The target was a DUF86 domain-containing protein from bacteria, possibly one domain of a longer chain: MSIRHDRDLLEDIISSIEKIESYCEELNYSEFLNDSKTQDAIIRNKEIIGEAVSRVSIELKDNHPEIPWNNIKGTRNRLIHDYSGVNLDILWNIVKDDLPDLYLKITKIK

The starting binder was a nanobody, numbered here sequentially along the chain shown: EVQLVESGGGVVQPGGSLRLSCVASRITDIILMAAWYRQTPGNQRDWLATIYLSGFRRYADSVKGRFTVSRDNAKNTVYLQMNSLRPEDTALYYCRDRVLDYWGQGTLVTVSS

Here is the predicted structure of the unmutated complex.
Amino acid sequence: MSIRHDRDLLEDIISSIEKIESYCEELNYSEFLNDSKTQDAIIRNKEIIGEAVSRVSIELKDNHPEIPWNNIKGTRNRLIHDYSGVNLDILWNIVKDDLPDLYLKITKIK
Amino acid sequence: EVQLVESGGGVVQPGGSLRLSCVASRITDIILMAAWYRQTPGNQRDWLATIYLSGFRRYADSVKGRFTVSRDNAKNTVYLQMNSLRPEDTALYYCRDRVLDYWGQGTLVTVSS
Repeated sequence: MSIRHDRDLLEDIISSIEKIESYCEELNYSEFLNDSKTQDAIIRNKEIIGEAVSRVSIELKDNHPEIPWNNIKGTRNRLIHDYSGVNLDILWNIVKDDLPDLYLKITKIK
Repeated sequence: EVQLVESGGGVVQPGGSLRLSCVASRITDIILMAAWYRQTPGNQRDWLATIYLSGFRRYADSVKGRFTVSRDNAKNTVYLQMNSLRPEDTALYYCRDRVLDYWGQGTLVTVSS
């Protein structure tokens, strides 16, 4: 199995965050709770982010300790395991707080 | 602090076109997720379009097909091309970076015969 280049993985993370943000364009919390298709789309893209993060090289992660690599991976696993009883408050906070912060930090990587 | 500056507003006839620009005041402040809004008196700001750093774009149904958002990352500038303008497009137009929550001061567009 070939290992993807870190740059491609970072681009996948950026693209998936942008998709999530586009799905939530002008969506408030009440609307989000009632939109299961959007919830499913967000969850799928969050899984893609978590997989990409797990494959980023140790070298890149060591060079960027400001990025919470382990928390991002752990959140993916926790959300997947809780899917039948998905905690929508956690999902919403990921979208509104964690992903914009990650996006800002990832886009600064040269 | 980062400031966004809109320009390109003016008076135009119905059916006309305008191109708005949005630029960051500081060279080091890249516009990440640029969104365009407009506001008429007595109303809330309405979202129109968003362009992401990657070039991905989203439009409100009300402007889809008439407005095009674009960016030139080398100039750290975002554009809103407005075609087939209607009197109801008359508004103050704002640019916002949705990641950093920075807003501009607005540029006025008036569409009148």

Every structure and every outcome below was computed by a structure prediction model, and none has been checked at the bench.

The first round combined three mutations, S54R and F56V in CDR2 and V99I in CDR3, and the result was a poorer predicted binder than the starting design. In the starting model, the binder's S54 made hydrogen bonds to the target's E18 through both its backbone and its side chain. R54 kept the backbone bond and added a salt bridge with E11, along with contact to I14 and E18. I99 still lay against Y103 and L104 and now reached P100 too. The visible loss was at 56, where F56 had rested on S22 and the smaller V56 made only marginal contact with E18. That lost packing may have outweighed the gains, though the three mutations were not separated. The starting design remained the best design so far.

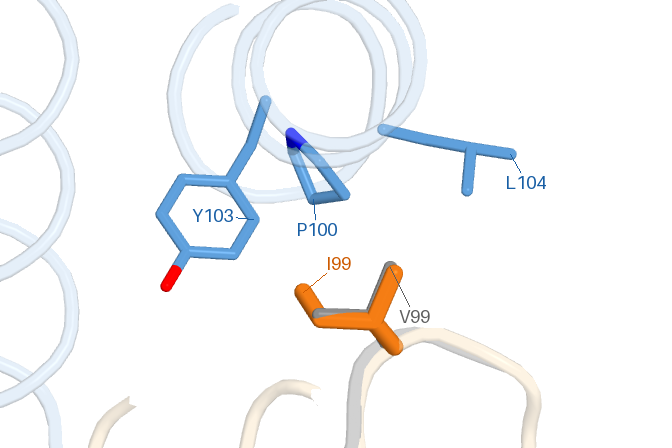
Close-up of V99I with target residues P100, Y103 and L104; the old side chain is gray, the new one orange and the target blue. Dashes in these pictures mark polar contacts in a single prediction; only those that persist from model to model count as bonds in the text.

Next came S54T in CDR2 with R98K in CDR3, and this pair was a better predicted binder. T54 kept both of the hydrogen bonds that S54 had made to E18 and added packing against the same residue, as its extra methyl group would allow. K98 kept the salt bridges that R98 had formed with E21 and E25, since lysine carries the same positive charge, and it also lay against E21. Y52 gained contact with E21 as well. The two mutations arrived together, so neither can be credited alone. With T54 and K98, this became the best design so far.

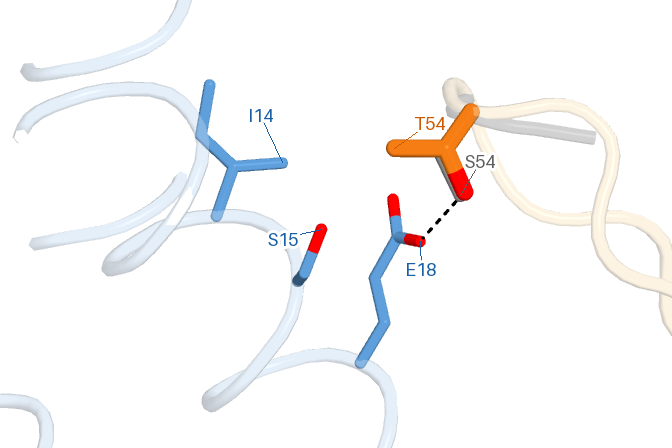
Close-up of S54T with target residues I14, S15 and E18.

R58L, tested alone in CDR2, made no real difference to predicted binding. R58 had rested against S22, and its side chain had hydrogen bonded to that residue's backbone. L58 cannot make such a bond, but it packed against S22 and E25 instead. In the same model, Y52 lost its contact with E21, and K98 lost its salt bridge with E21 while keeping the one with E25. None of this moved the outcome, which suggests that the arginine was contributing little. The best design so far kept R58.

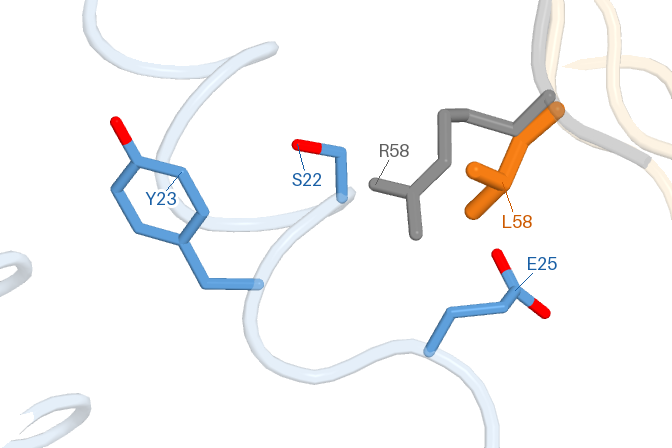
Close-up of R58L with target residues S22, Y23 and E25.

Y52F and T54L, both in CDR2, gave a far poorer predicted binder. F52 stayed against E18, E21 and S22, much as Y52 had. L54 gained contact with I14 and S15 and kept the backbone hydrogen bond to E18, but lost the one made by the threonine side chain. K98 also lost its salt bridge with E21. A likely contributor is that leucine, being nonpolar, cannot replace threonine's polar contact with an acidic residue. Tyrosine and threonine stayed in the best design so far.

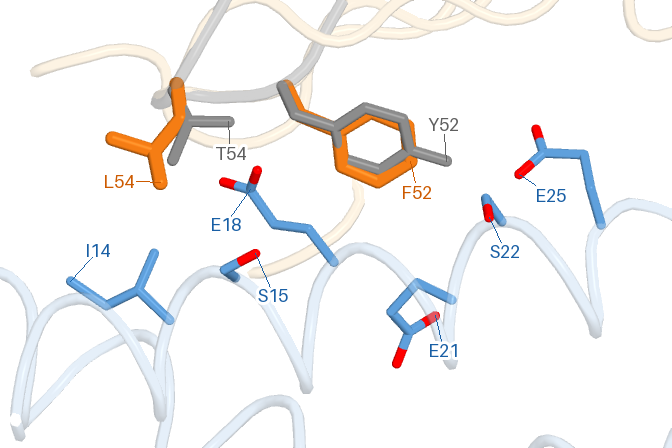
Close-up of T54L and Y52F with target residues I14, S15, E18, E21, S22 and E25.

The following round changed neighboring CDR2 positions, Y52K and L53H, and was also a far poorer predicted binder. K52 hydrogen bonded to the backbone of E18 and to S22, but no longer touched E21. H53 kept the backbone bond to E18 and the contact with T107, and gained a backbone bond to Y103. Elsewhere L32 reached Y103, Y37 bonded to E26 and R58 formed a salt bridge with E25, while L100 came away from L104. Losing the broad aromatic face of Y52 may have mattered, but so many new contacts leave the size of the drop largely unexplained. The best design so far was unchanged.

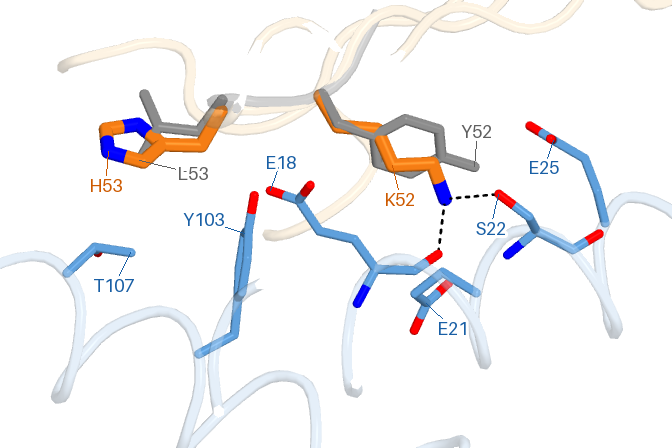
Close-up of Y52K and L53H with target residues E18, E21, S22, E25, Y103 and T107.

K98Y, a single mutation in CDR3, was a far poorer predicted binder. K98 had formed salt bridges with E21 and E25 and lain against E21. The model did not place Y98 reliably, so its new contacts cannot be read. The simplest inference is about charge: tyrosine is neutral at ordinary pH and cannot form a salt bridge with either glutamate. Lysine was retained.

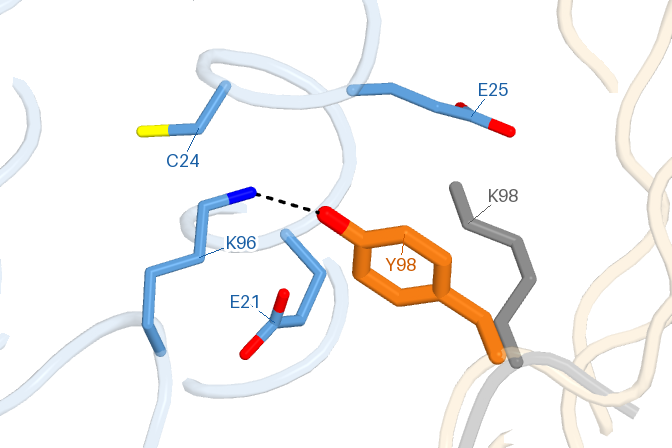
Close-up of K98Y with target residues E21, C24, E25 and K96.

Three mutations followed together, Y52F and T54S in CDR2 and K98Q in CDR3, and they too made a far poorer predicted binder. F52 again kept the contacts with E18, E21 and S22. S54 held both hydrogen bonds to E18 but lost the packing that threonine had provided. Q98 was left with one hydrogen bond to E25 in place of two salt bridges and the contact with E21. Loss of the positive charge is a plausible cause, although this round cannot separate it from the other two changes. The best design so far still carried Y52, T54 and K98.

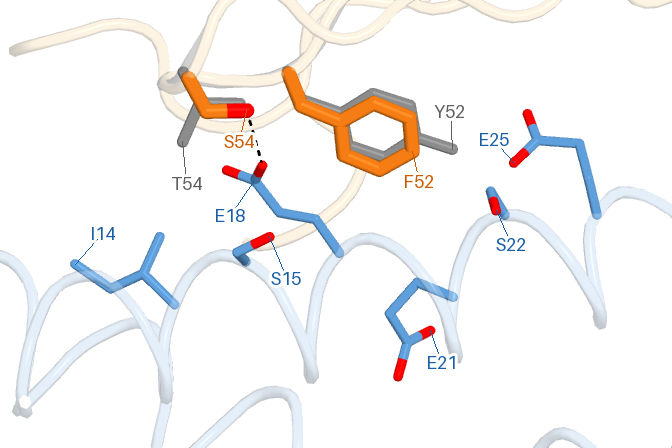
Close-up of Y52F and T54S with target residues I14, S15, E18, E21, S22 and E25.

M33I in CDR1, L53G in CDR2 and V99S in CDR3 were tried together, with a far poorer predicted binder as the result. I33 stayed against Y103 but lost E21. G53 kept its backbone hydrogen bond to E18 and, having no side chain, gave up the contact with T107. S99 made only slight contact with Y103 and L104, where V99 had packed properly. The salt bridge between K98 and E21 also disappeared. The shared theme was lost nonpolar surface, probably costly beside Y103, but no single mutation can be blamed. Nothing was carried forward.

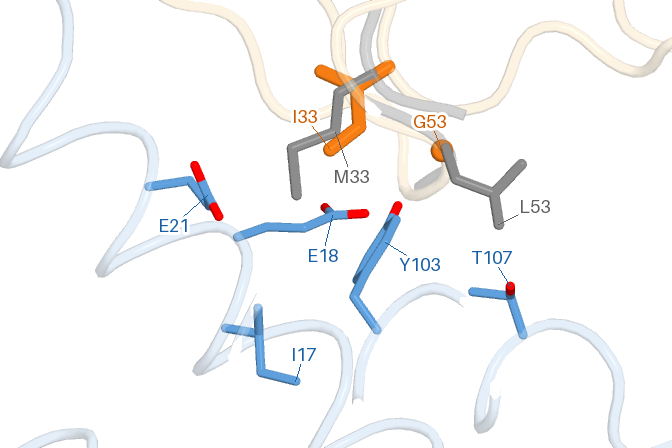
Close-up of M33I and L53G with target residues I17, E18, E21, Y103 and T107.

T54N in CDR2 and V99I in CDR3 made another far poorer predicted binder. N54 showed the same contacts as T54: both hydrogen bonds to E18 and packing against it. I99 kept Y103 and L104 and added P100. The only listed loss was K98's salt bridge with E21, which had also vanished with R58L at no apparent cost. The contacts therefore do not explain this result. T54 and V99 stayed in the best design so far.

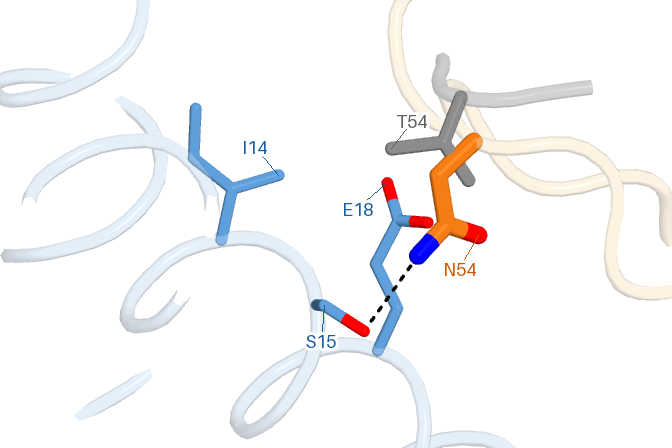
Close-up of T54N with target residues I14, S15 and E18.

F56L, alone in CDR2, was a better predicted binder. By this stage F56 made only glancing contact with S22, whereas L56 packed against E18. The smaller, flexible leucine may simply fit this spot better than the bulky aromatic ring. Because nothing else was mutated, the gain belongs to this change, and L56 joined T54 and K98 in the best design so far.

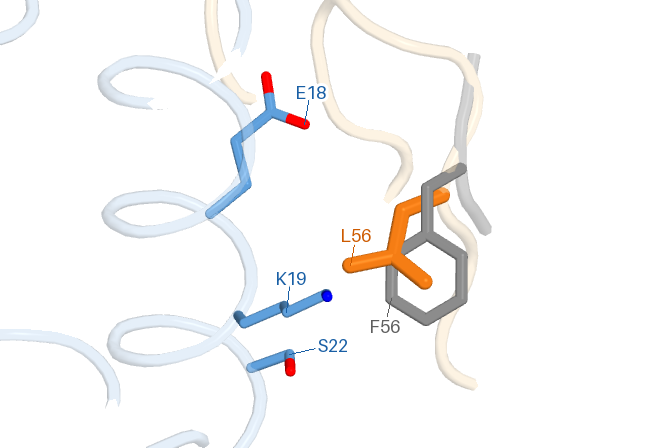
Close-up of F56L with target residues E18, K19 and S22.

L32Y in CDR1 was then combined with Y52L and L56F in CDR2, giving a far poorer predicted binder. Before the change, L32 lay against T107 and L56 against E18. Y52 touched E18, E21 and S22, and hydrogen bonded to the backbone of S22 and to E25. None of the three new side chains was placed reliably, so no replacement contacts can be described. Leucine at 52 could not make the tyrosine's hydrogen bonds, which may be part of the reason. The best design so far was kept.

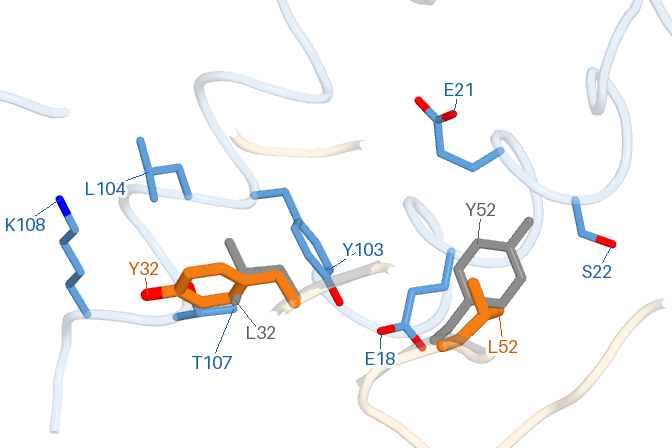
Close-up of Y52L and L32Y with target residues E18, E21, S22, Y103, L104, T107 and K108.

Y52K in CDR2 with L100Y in CDR3 was a poorer predicted binder. K52 packed against E18 and formed a salt bridge with E21, but the tyrosine's contact with S22 and its hydrogen bonds to S22 and E25 were gone. Y100 rested on L104 just as L100 had. L32 gained Y103, M33 gained E18 and T50 gained packing against E25. One salt bridge apparently did not repay what Y52 had supplied, though L100Y may have contributed. Both original residues stayed.

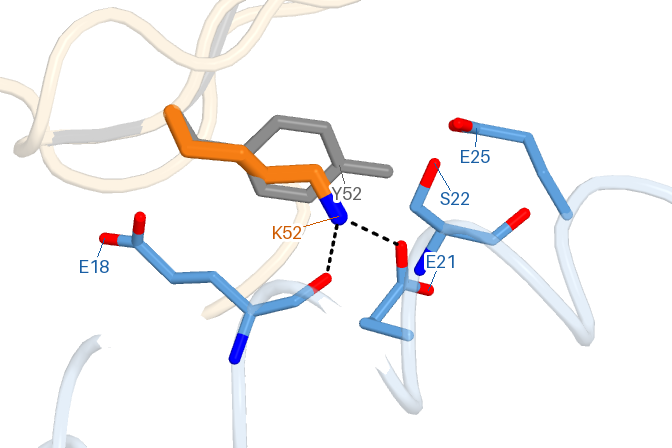
Close-up of Y52K with target residues E18, E21, S22 and E25.

L32I in CDR1 and R58H in CDR2 together gave a far poorer predicted binder. I32 shifted from T107 to Y103, while H58 packed against S22 and E25 but lost the arginine's hydrogen bond to the backbone of S22. L53 gained a backbone bond to Y103. These modest changes do not account for so large a drop, and the round does not show which mutation caused it. The best design so far kept L32 and R58.

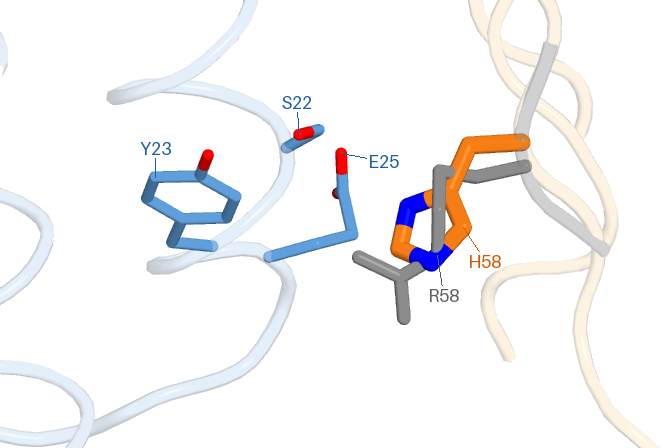
Close-up of R58H with target residues S22, Y23 and E25.

R58S, tested alone, left predicted binding about where it was. The small S58 only grazed E25, giving up both the packing against S22 and the hydrogen bond to its backbone. As with R58L, removing the arginine had no clear cost, so its contacts seem to have added little. The best design so far was not updated.

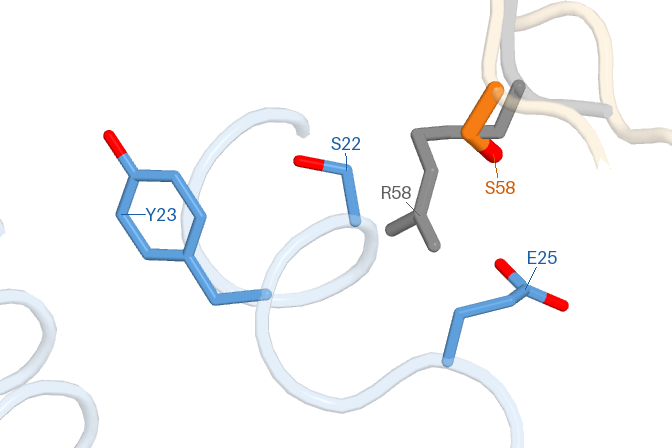
Close-up of R58S with target residues S22, Y23 and E25.

R58S returned alongside two CDR3 mutations, V99A and L100R, and this combination was a better predicted binder. S58 again only grazed E25. A99 still packed against Y103 despite its smaller size, while R100 made just slight contact with L104, where L100 had packed. L32 gained Y103 and L56 gained K19, although L53 lost T107. Since R58S alone had changed little, the gain probably involved V99A, L100R or the combination, but they were not separated. All three mutations entered the best design so far.

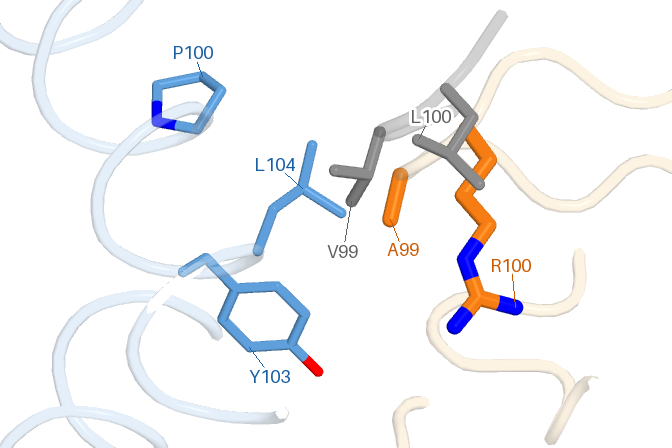
Close-up of V99A and L100R with target residues P100, Y103 and L104.

T54N and L56H, both in CDR2, gave a far poorer predicted binder. N54 lost both hydrogen bonds to E18 and made only faint contact with E11, I14, S15 and E18. H56 gave up the packing against E18 and K19 for a light touch on S22. Replacing nonpolar leucine with a more polar ring may have weakened that packing, but the two changes cannot be told apart. The best design so far stood.

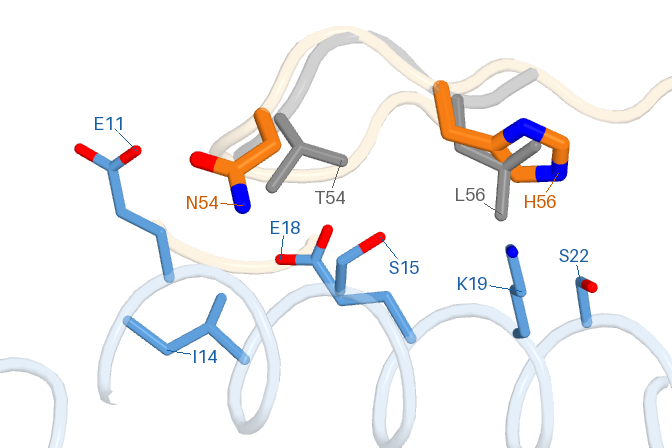
Close-up of T54N and L56H with target residues E11, I14, S15, E18, K19 and S22.

The overall best was therefore the design carrying S54T, F56L, R58S, R98K, V99A and L100R, a far better predicted binder than the starting design: EVQLVESGGGVVQPGGSLRLSCVASRITDIILMAAWYRQTPGNQRDWLATIYLTGLRSYADSVKGRFTVSRDNAKNTVYLQMNSLRPEDTALYYCRDKARDYWGQGTLVTVSS

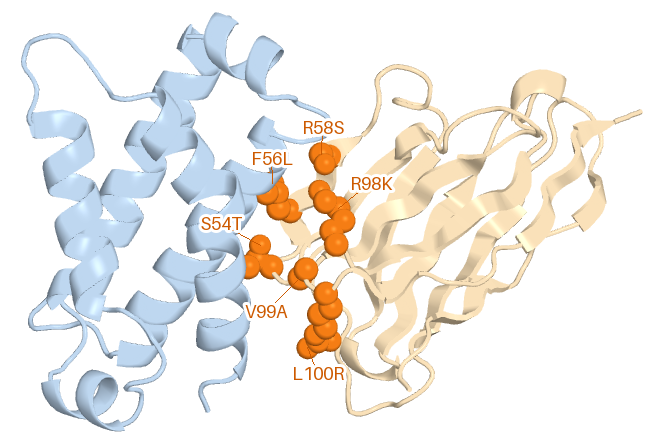
The whole final complex, with the target pale blue, the binder pale orange and the side chains that differ from the start shown as orange spheres.

The predictions favor a binder that meets the acidic stretch E18, E21, E25 and E26 with polar and positively charged groups, and Y103 with nonpolar ones. Position 98 appears to want a positive charge: K98Y failed alone, and K98Q failed in company. In the final model, K98 bridges only E25. Tyrosine is the best-supported choice at 52, where it combines packing with hydrogen bonds; phenylalanine, lysine and leucine all lost, though always beside other mutations. Threonine suits 54, with the same caution, and asparagine lost there even when its contacts looked intact.

Leucine at 56 has the clearest support, having beaten phenylalanine alone; valine and histidine appeared only in losing combinations. Position 58 is tolerant, since leucine and serine each changed little alone. At 99, a small nonpolar residue such as alanine can work beside Y103, while isoleucine and serine appeared only in losing sets. Arginine is acceptable at 100, though its own effect is unknown. L32, M33 and L53 are best left alone until tested singly, and W47 and T50, which both hydrogen bond to E25, were never varied. The main things to avoid are giving up the charge at 98 or the tyrosine at 52, and assuming that an added contact means better predicted binding.